How does a small helical protein grip a surface where oily side chains lie among charged ones? The target, a DinB-like domain-containing protein from a Bacteroidota bacterium, poses this problem with a largely helical site that mixes leucine, methionine and tryptophan with glutamate and arginine. All structures and binding effects described here are computed, and would need experiments to confirm them.

Target: MNESPQEYIERILSNLEGKDAFKVLKTTPKKIRQLIKGVKKKVLTKKSTPERWSIAEIIAHLAETELVLGWRYRSIAEKNGVVIQSFEQDDWAKNSRYGKSDVEEMLEMYSVLRKANLKFLTGLPKEKLENFGMHQERGKETIAHIMNLEAGHDLNHFKQIKKILKK

Starting minibinder, 63 residues: SRSRRYFDFFLSVFRASRDPGFRAFVVDAFRNFLLARAAAGLAESEAEDDALYDELRRRYRSQ

Predicted starting complex, target first:
Amino acid sequence: MNESPQEYIERILSNLEGKDAFKVLKTTPKKIRQLIKGVKKKVLTKKSTPERWSIAEIIAHLAETELVLGWRYRSIAEKNGVVIQSFEQDDWAKNSRYGKSDVEEMLEMYSVLRKANLKFLTGLPKEKLENFGMHQERGKETIAHIMNLEAGHDLNHFKQIKKILKK
Amino acid sequence: SRSRRYFDFFLSVFRASRDPGFRAFVVDAFRNFLLARAAAGLAESEAEDDALYDELRRRYRSQ
């Protein structure tokens, strides 16, 4: 845990490697579904160590993040310069709901929420992508930047799932 | 039921922040999620879905 928040962001963004963020966001749910197709539930719920998420927990995390980012995208689009709520004071990190999550239910939630968010984003006037929120820790973040972060985050977790499956 | 498990997940996110705008969004997202499932023929009980949506909406109104 010696990575600073800035180092984390840089690593996440580096996953893009020049890829189009929208294309990554549009295709990741299907790619994850295909990646885990036919994988037994025992494997999907197995934790290699107590400190590491299972595949099921990773997907639940993706669904939760998608819901939160849905609010973020919409609030920034509505009000340029809006203060972005930080969740470090909330019970996110200590919430145990991931451990009881069903993979198929969480993947469905992630997919449906992603589709709704992309429909919202593609419906925005292009100049709105430069609308920004003011994050308490990270400063100014435009909708375009947040899309890049989410795409890199998708790729990070996709690679994590592949590693667990030894693919 | 699956609808109850989805409700529990949305409720947990709802509780992550007291911001009224955030909570209103989570309530709307839950309704739209349930409607998307119903449109795809996946709803187990639309009456249960309606009741769960009303329950989450009631919590928002009572904050």

The binder meets the site mainly through helices 1 and 2. Each variant is compared with the parent, the best design so far. Changes are always in the binder, and the residues named as contact partners are the target's.

In binder helix 2, F22 rests against target W71 and F87, while F25 covers L67, G70, W71 and R74. What does F22K/F25D do?

Result: The modelled interface deteriorates. The binder shifts, K22 lies against Q85, and D25 keeps only W71, now with a hydrogen bond. Charged groups probably replace the rings poorly on this largely nonpolar patch.

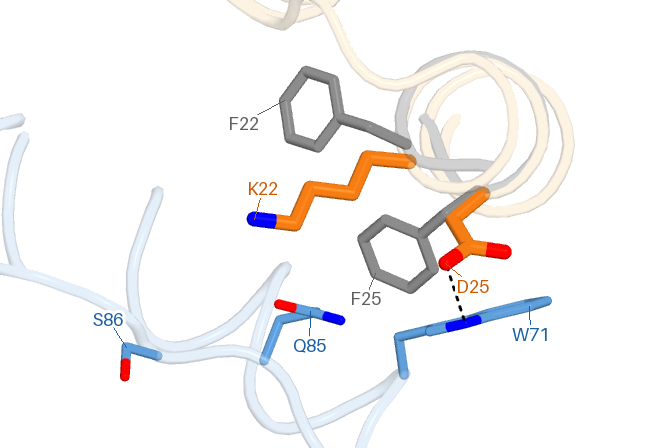
F22K/F25D near target W71, Q85 and S86, with the old binder laid onto the new pose, old side chains gray, new ones orange and target residues blue. In every panel, a dashed line is a polar contact in that particular model; the text follows the consensus of the predictions, so the two can differ.

Y6, in binder helix 1, touches E105 and M109 and hydrogen-bonds to E108, while F25 sits against W71 and its neighbours. How does Y6H/F25Y fare?

Result: The predicted interface worsens. Y25 keeps the old contacts and adds a hydrogen bond to the L67 backbone, but H6 retains only M109, and binder S12 loses target R97. The losses along helix 1 may outweigh the gain.

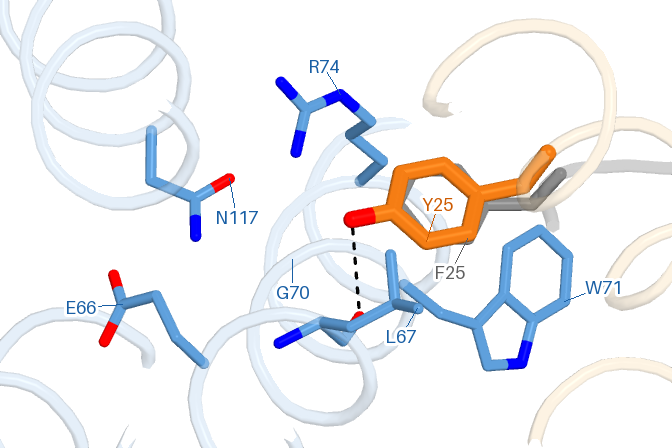
F25Y beside target L67, G70, W71 and R74.

Also in helix 1, F10 contacts L67 and M109, and A16 contacts W92. What follows from F10M/A16K?

Result: The modelled interface deteriorates sharply. The binder docks differently, with M10 on L67 and K16 on M109. Losing a ring or putting a long, charged chain beside W92 could each upset the original fit.

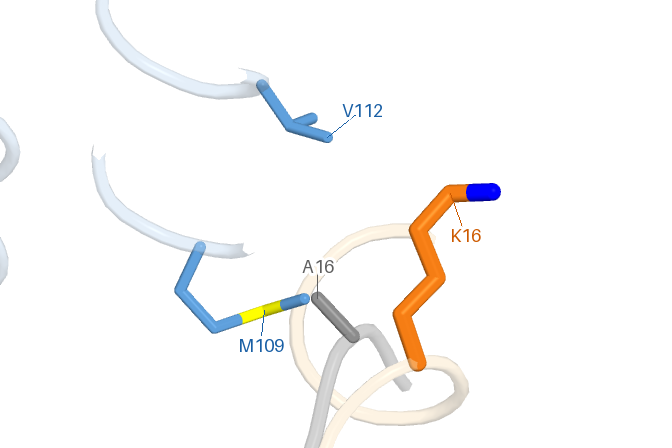
A16K near target M109 and V112, with the old binder laid onto the new pose.

R2, in helix 1, forms a salt bridge with E105, and F22 meets W71 and F87. What is the effect of R2K/F22I?

Result: A large deterioration is predicted. K2 only grazes E105, and binder S12 loses target R97. I22 keeps both partners, though a branched chain may match their flat rings less well.

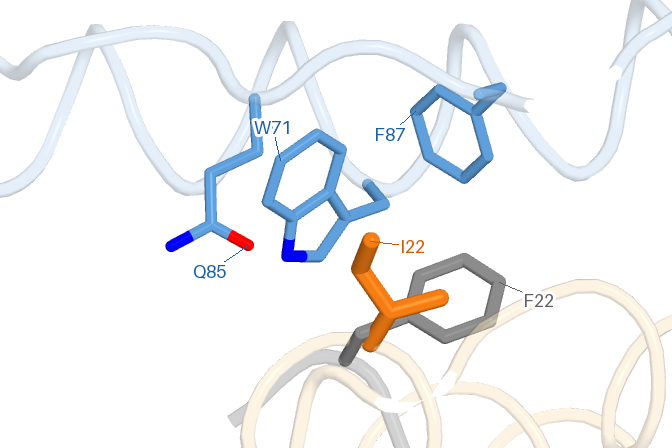
F22I beside target W71, Q85 and F87.

R2 pairs with E105, while G21 in helix 2 just brushes W71. What happens with R2Q/G21M?

Result: The modelled interface deteriorates. Neutral Q2 cannot form the salt bridge, and M21 still only brushes W71, so a charge pair seems to be lost for little return.

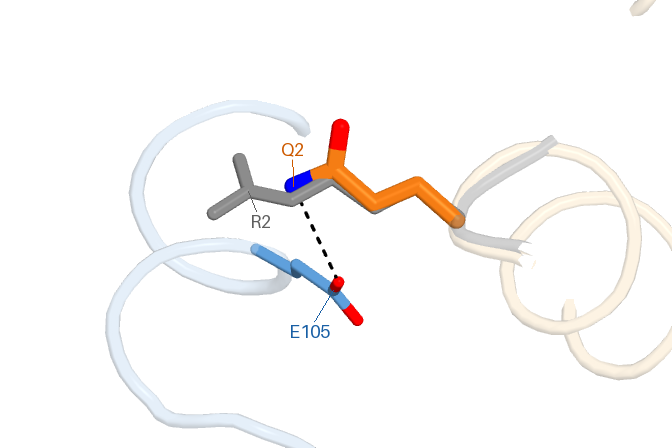
R2Q beside target E105.

Binder loop residue D19 lightly touches W71 and Q85, near F22 on W71 and F87. How does D19Y/F22W compare?

Result: The computed interface deteriorates greatly, and the binder cannot be placed reliably. Two larger side chains may crowd this corner, but there are no dependable contacts to show it.

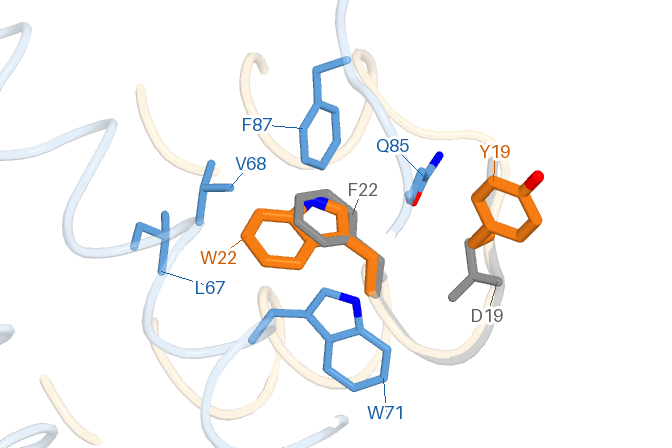
D19Y/F22W laid onto the parent's pose, near target W71, Q85 and F87.

F9, in helix 1, nestles among A63, E64, R97, M106 and M109, and F25 covers the W71 patch. What does F9E/F25T do?

Result: The modelled interface deteriorates severely, leaving no trustworthy pose. Both helices lose a broad aromatic contact, and E9 might also be repelled by target E64.

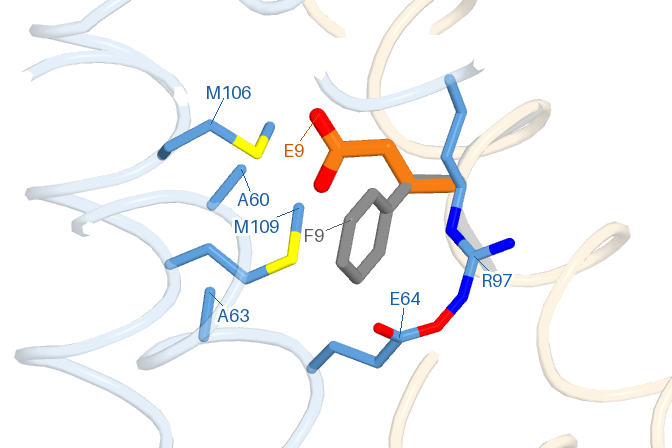
F9E laid onto the parent's pose, among target E64, R97, M106 and M109.

A36, in helix 2, scarcely reaches V112, and R2 bridges to E105. What comes of R2N/A36W?

Result: The predicted interface is much poorer, and its geometry is uncertain. R2Q/G21M also removes the charge at less cost, so tryptophan's bulk is a suspect, though it is not tested alone.

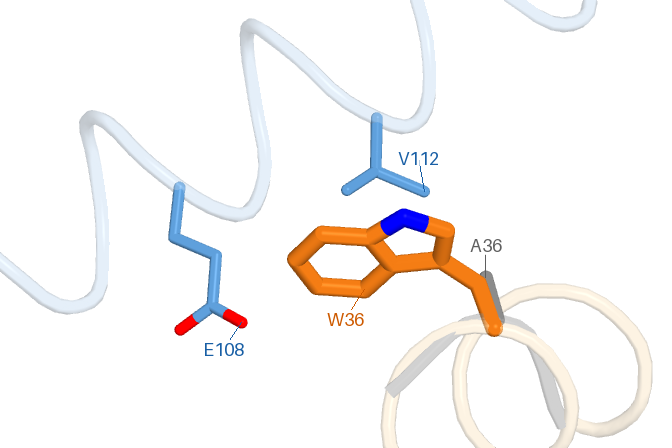
A36W laid onto the parent's pose, near target E108 and V112.

Binder A16 leans on W92, and F22 on W71 and F87. How does A16I/F22D fare?

Result: The modelled interface deteriorates markedly. I16 keeps W92, while D22 touches F87 and hydrogen-bonds to Q85 but leaves W71. Binder S12 also loses target R97. The new polar bond probably cannot repay the lost aromatic contact.

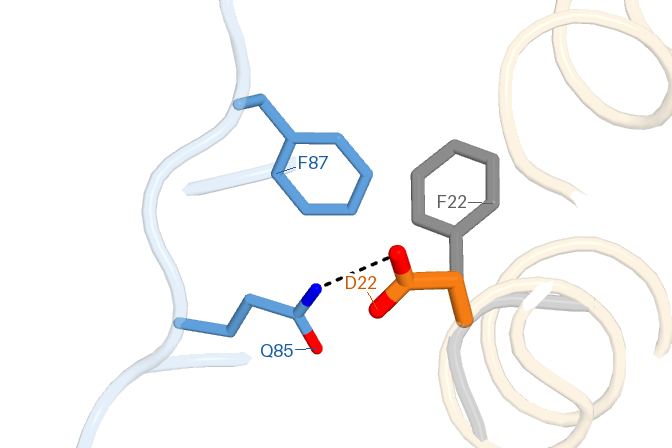
F22D near target Q85 and F87, with the old binder laid onto the new pose.

F9 occupies the pocket by M106 and M109, and F25 spans L67, G70, W71 and R74. What happens with F9L/F25L?

Result: The computed interface deteriorates steeply, and no reliable arrangement emerges. Leucine is still hydrophobic, which suggests that ring size or shape matters at one or both positions.

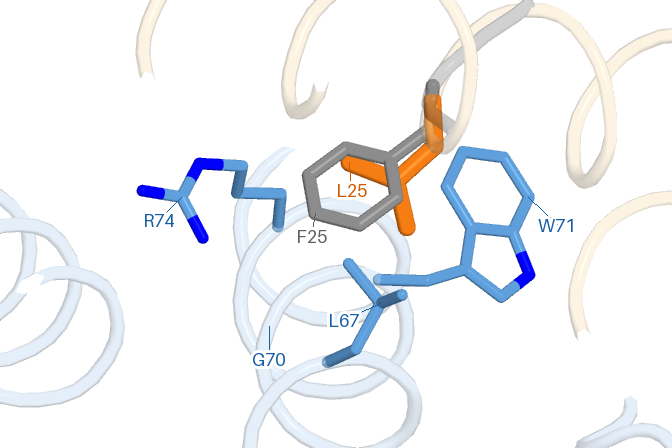
F25L laid onto the parent's pose, against target L67, G70, W71 and R74.

Binder R2 and Y6 both engage E105, with Y6 also reaching E108 and M109. What is the effect of R2H/Y6I?

Result: This variant's modelled interface deteriorates. H2 hydrogen-bonds to E105 in place of the salt bridge, and I6 touches only M109. The target's glutamates appear less well served.

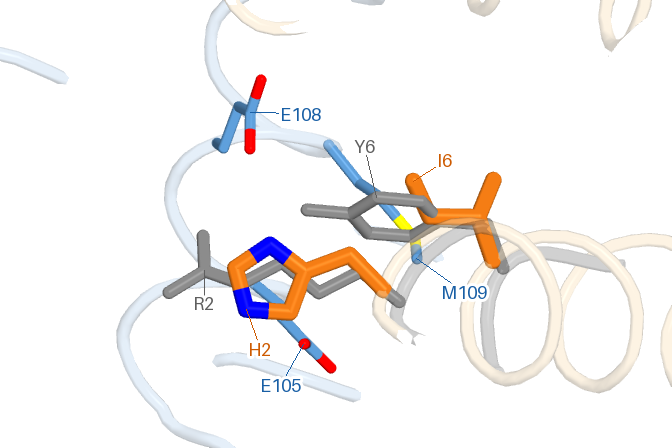
R2H/Y6I beside target E105, E108 and M109.

Neither R15 in helix 1 nor Y60 in helix 3 makes lasting contact with the target. What does R15E/Y60F do?

Result: The modelled interface improves, and this variant becomes the parent. Neither new residue touches the target consistently, so contacts do not explain the gain. An effect on the binder's charge or fold is possible.

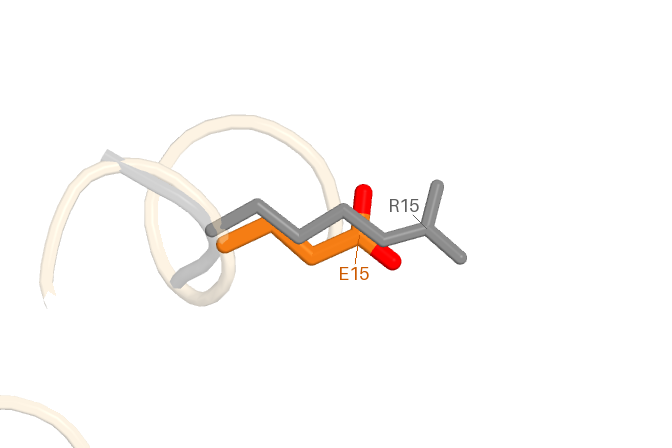
R15E, with no target residue close enough to draw.

A24, in helix 2, has no regular partner, while F25 covers L67, G70, W71 and R74. How does A24G/F25H fare?

Result: The modelled interface improves, and both changes join R15E/Y60F in the parent. H25 lies against G70, W71 and R74 and hydrogen-bonds to the backbone at L67 and W71. Binder S12 adds a backbone hydrogen bond with target R97, and binder V13 gains E64 and R97. Histidine plausibly combines a flat face with well-placed polarity, although G24 may contribute.

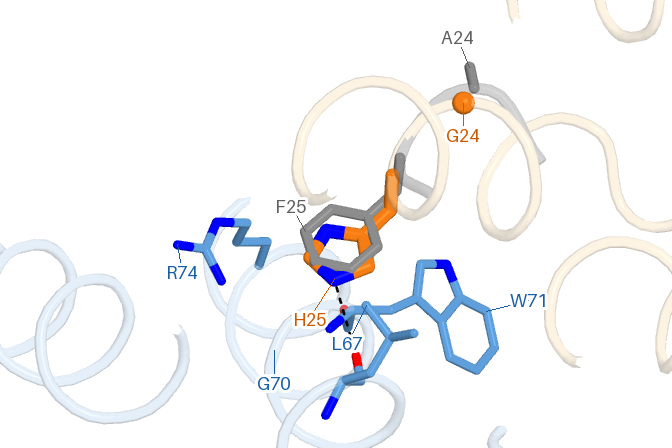
A24G/F25H beside target L67, G70, W71 and R74.

S12, in helix 1, now holds R97 through backbone and side-chain hydrogen bonding, and Y6 meets E105, E108 and M109. What follows from Y6N/S12D?

Result: The predicted interface deteriorates sharply. The binder shifts, and neither new residue keeps a steady contact. Aspartate might be expected to pair with target R97, but opposite charges evidently need suitable geometry too.

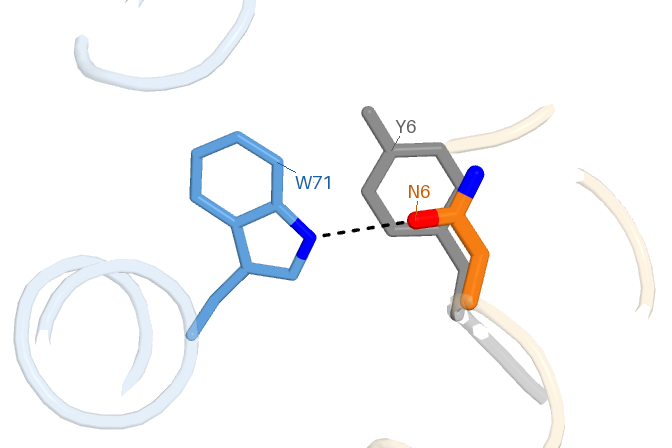
Y6N with target W71, the old binder laid onto the new pose.

In this parent, F9 contacts E64, R97, M106 and M109, and F22 contacts V68 and W71. What does F9L/F22Y do?

Result: There is a large deterioration in the modelled interface. L9 keeps only the methionines, Y22 trades V68 for F87, and binder S12 and V13 lose some hold on target R97. Leucine may underfill the pocket, though the added hydroxyl could also cost.

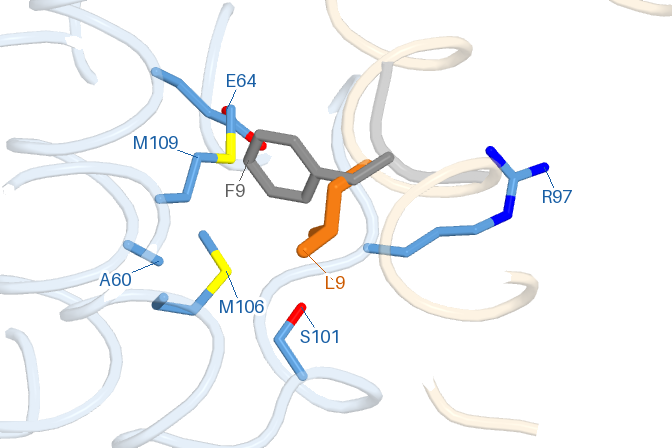
F9L among target E64, R97, M106 and M109.

A29, in helix 2, skims L67 and L113, while F22 rests on V68 and W71. How does F22Y/A29Y compare?

Result: The modelled interface deteriorates greatly. Y29 reaches L67, R74, L113, A116 and N117, hydrogen-bonding to R74 and N117, yet binder F9 and V13 lose target R97. The added bulk may lever helix 1 aside, or F22Y, shared with the previous variant, may be responsible.

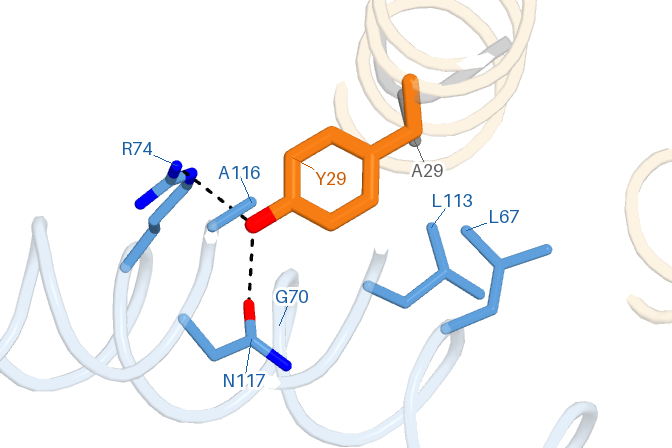
A29Y among target L67, R74, L113, A116 and N117.

R5 in helix 1 forms a salt bridge with E105, as R37 in helix 2 does with E108. What comes of R5K/R37N?

Result: The computed interface is far worse. K5 bridges to D102 and E105, but N37 hardly reaches E108. Binder R2 also loses its salt bridge and Y6 its hydrogen bond, suggesting that these polar contacts depend on one another.

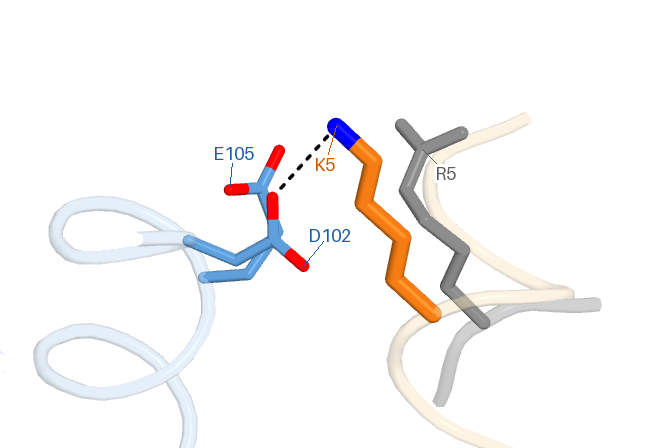
R5K beside target D102 and E105.

In helix 1, V13 touches E64, L67 and R97, next to F9 in its methionine-lined pocket. What happens with F9D/V13D?

Result: The modelled interface deteriorates severely, with no dependable placement. Burying two carboxylates near target E64 would probably bring repulsion as well as the cost of shedding water.

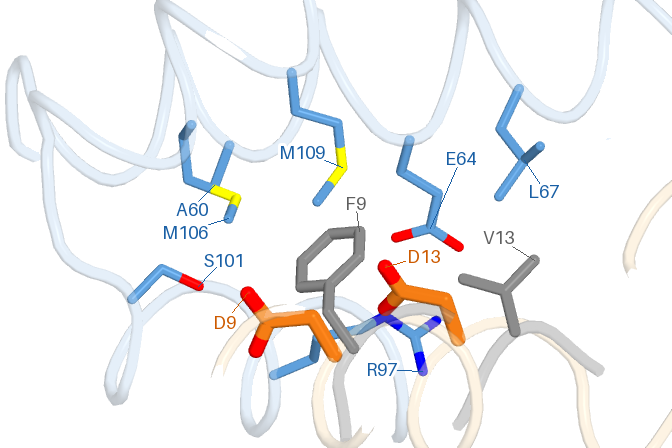
F9D/V13D laid onto the parent's pose, near target E64, L67, R97 and M109.

The best design is R15E/A24G/F25H/Y60F, whose predicted interface is far better than the starting one.

Final sequence: SRSRRYFDFFLSVFEASRDPGFRGHVVDAFRNFLLARAAAGLAESEAEDDALYDELRRRFRSQ

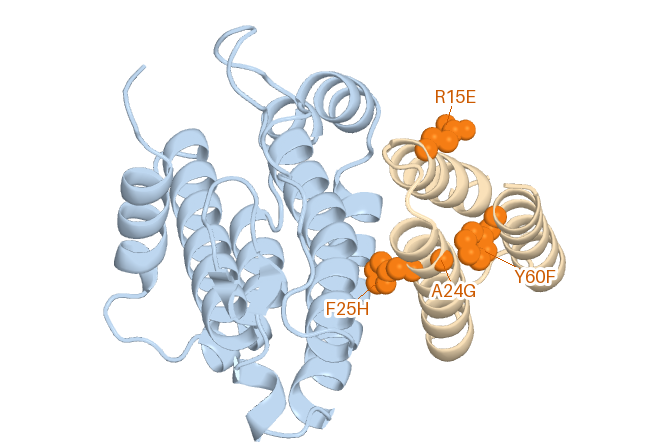
The final complex, with the target pale blue, the binder pale orange and the side chains that differ from the start as orange spheres.

The predictions favor a hydrophobic centre, with binder F9, F10, V13, V26 and F33 covering the surface around target L67 and M109. They favor phenylalanine at binder positions 9 and 22, and at 25 a flat ring, best seen as histidine, alongside G24, bonding to the target backbone. Around this centre they favor binder arginines at 2, 5 and 37 and tyrosine at 6 facing target E105 and E108, with serine at 12 facing target R97. Away from the interface, binder E15 and F60 are favored together, for reasons that remain unclear.

Because the changes come in pairs, each single-position preference is an inference. Taken together, the predictions argue against replacing the central rings with charged or aliphatic side chains, shortening the residues that reach the glutamates, and adding bulk to helix 2 at positions 22, 29 or 36, even when that creates new contacts.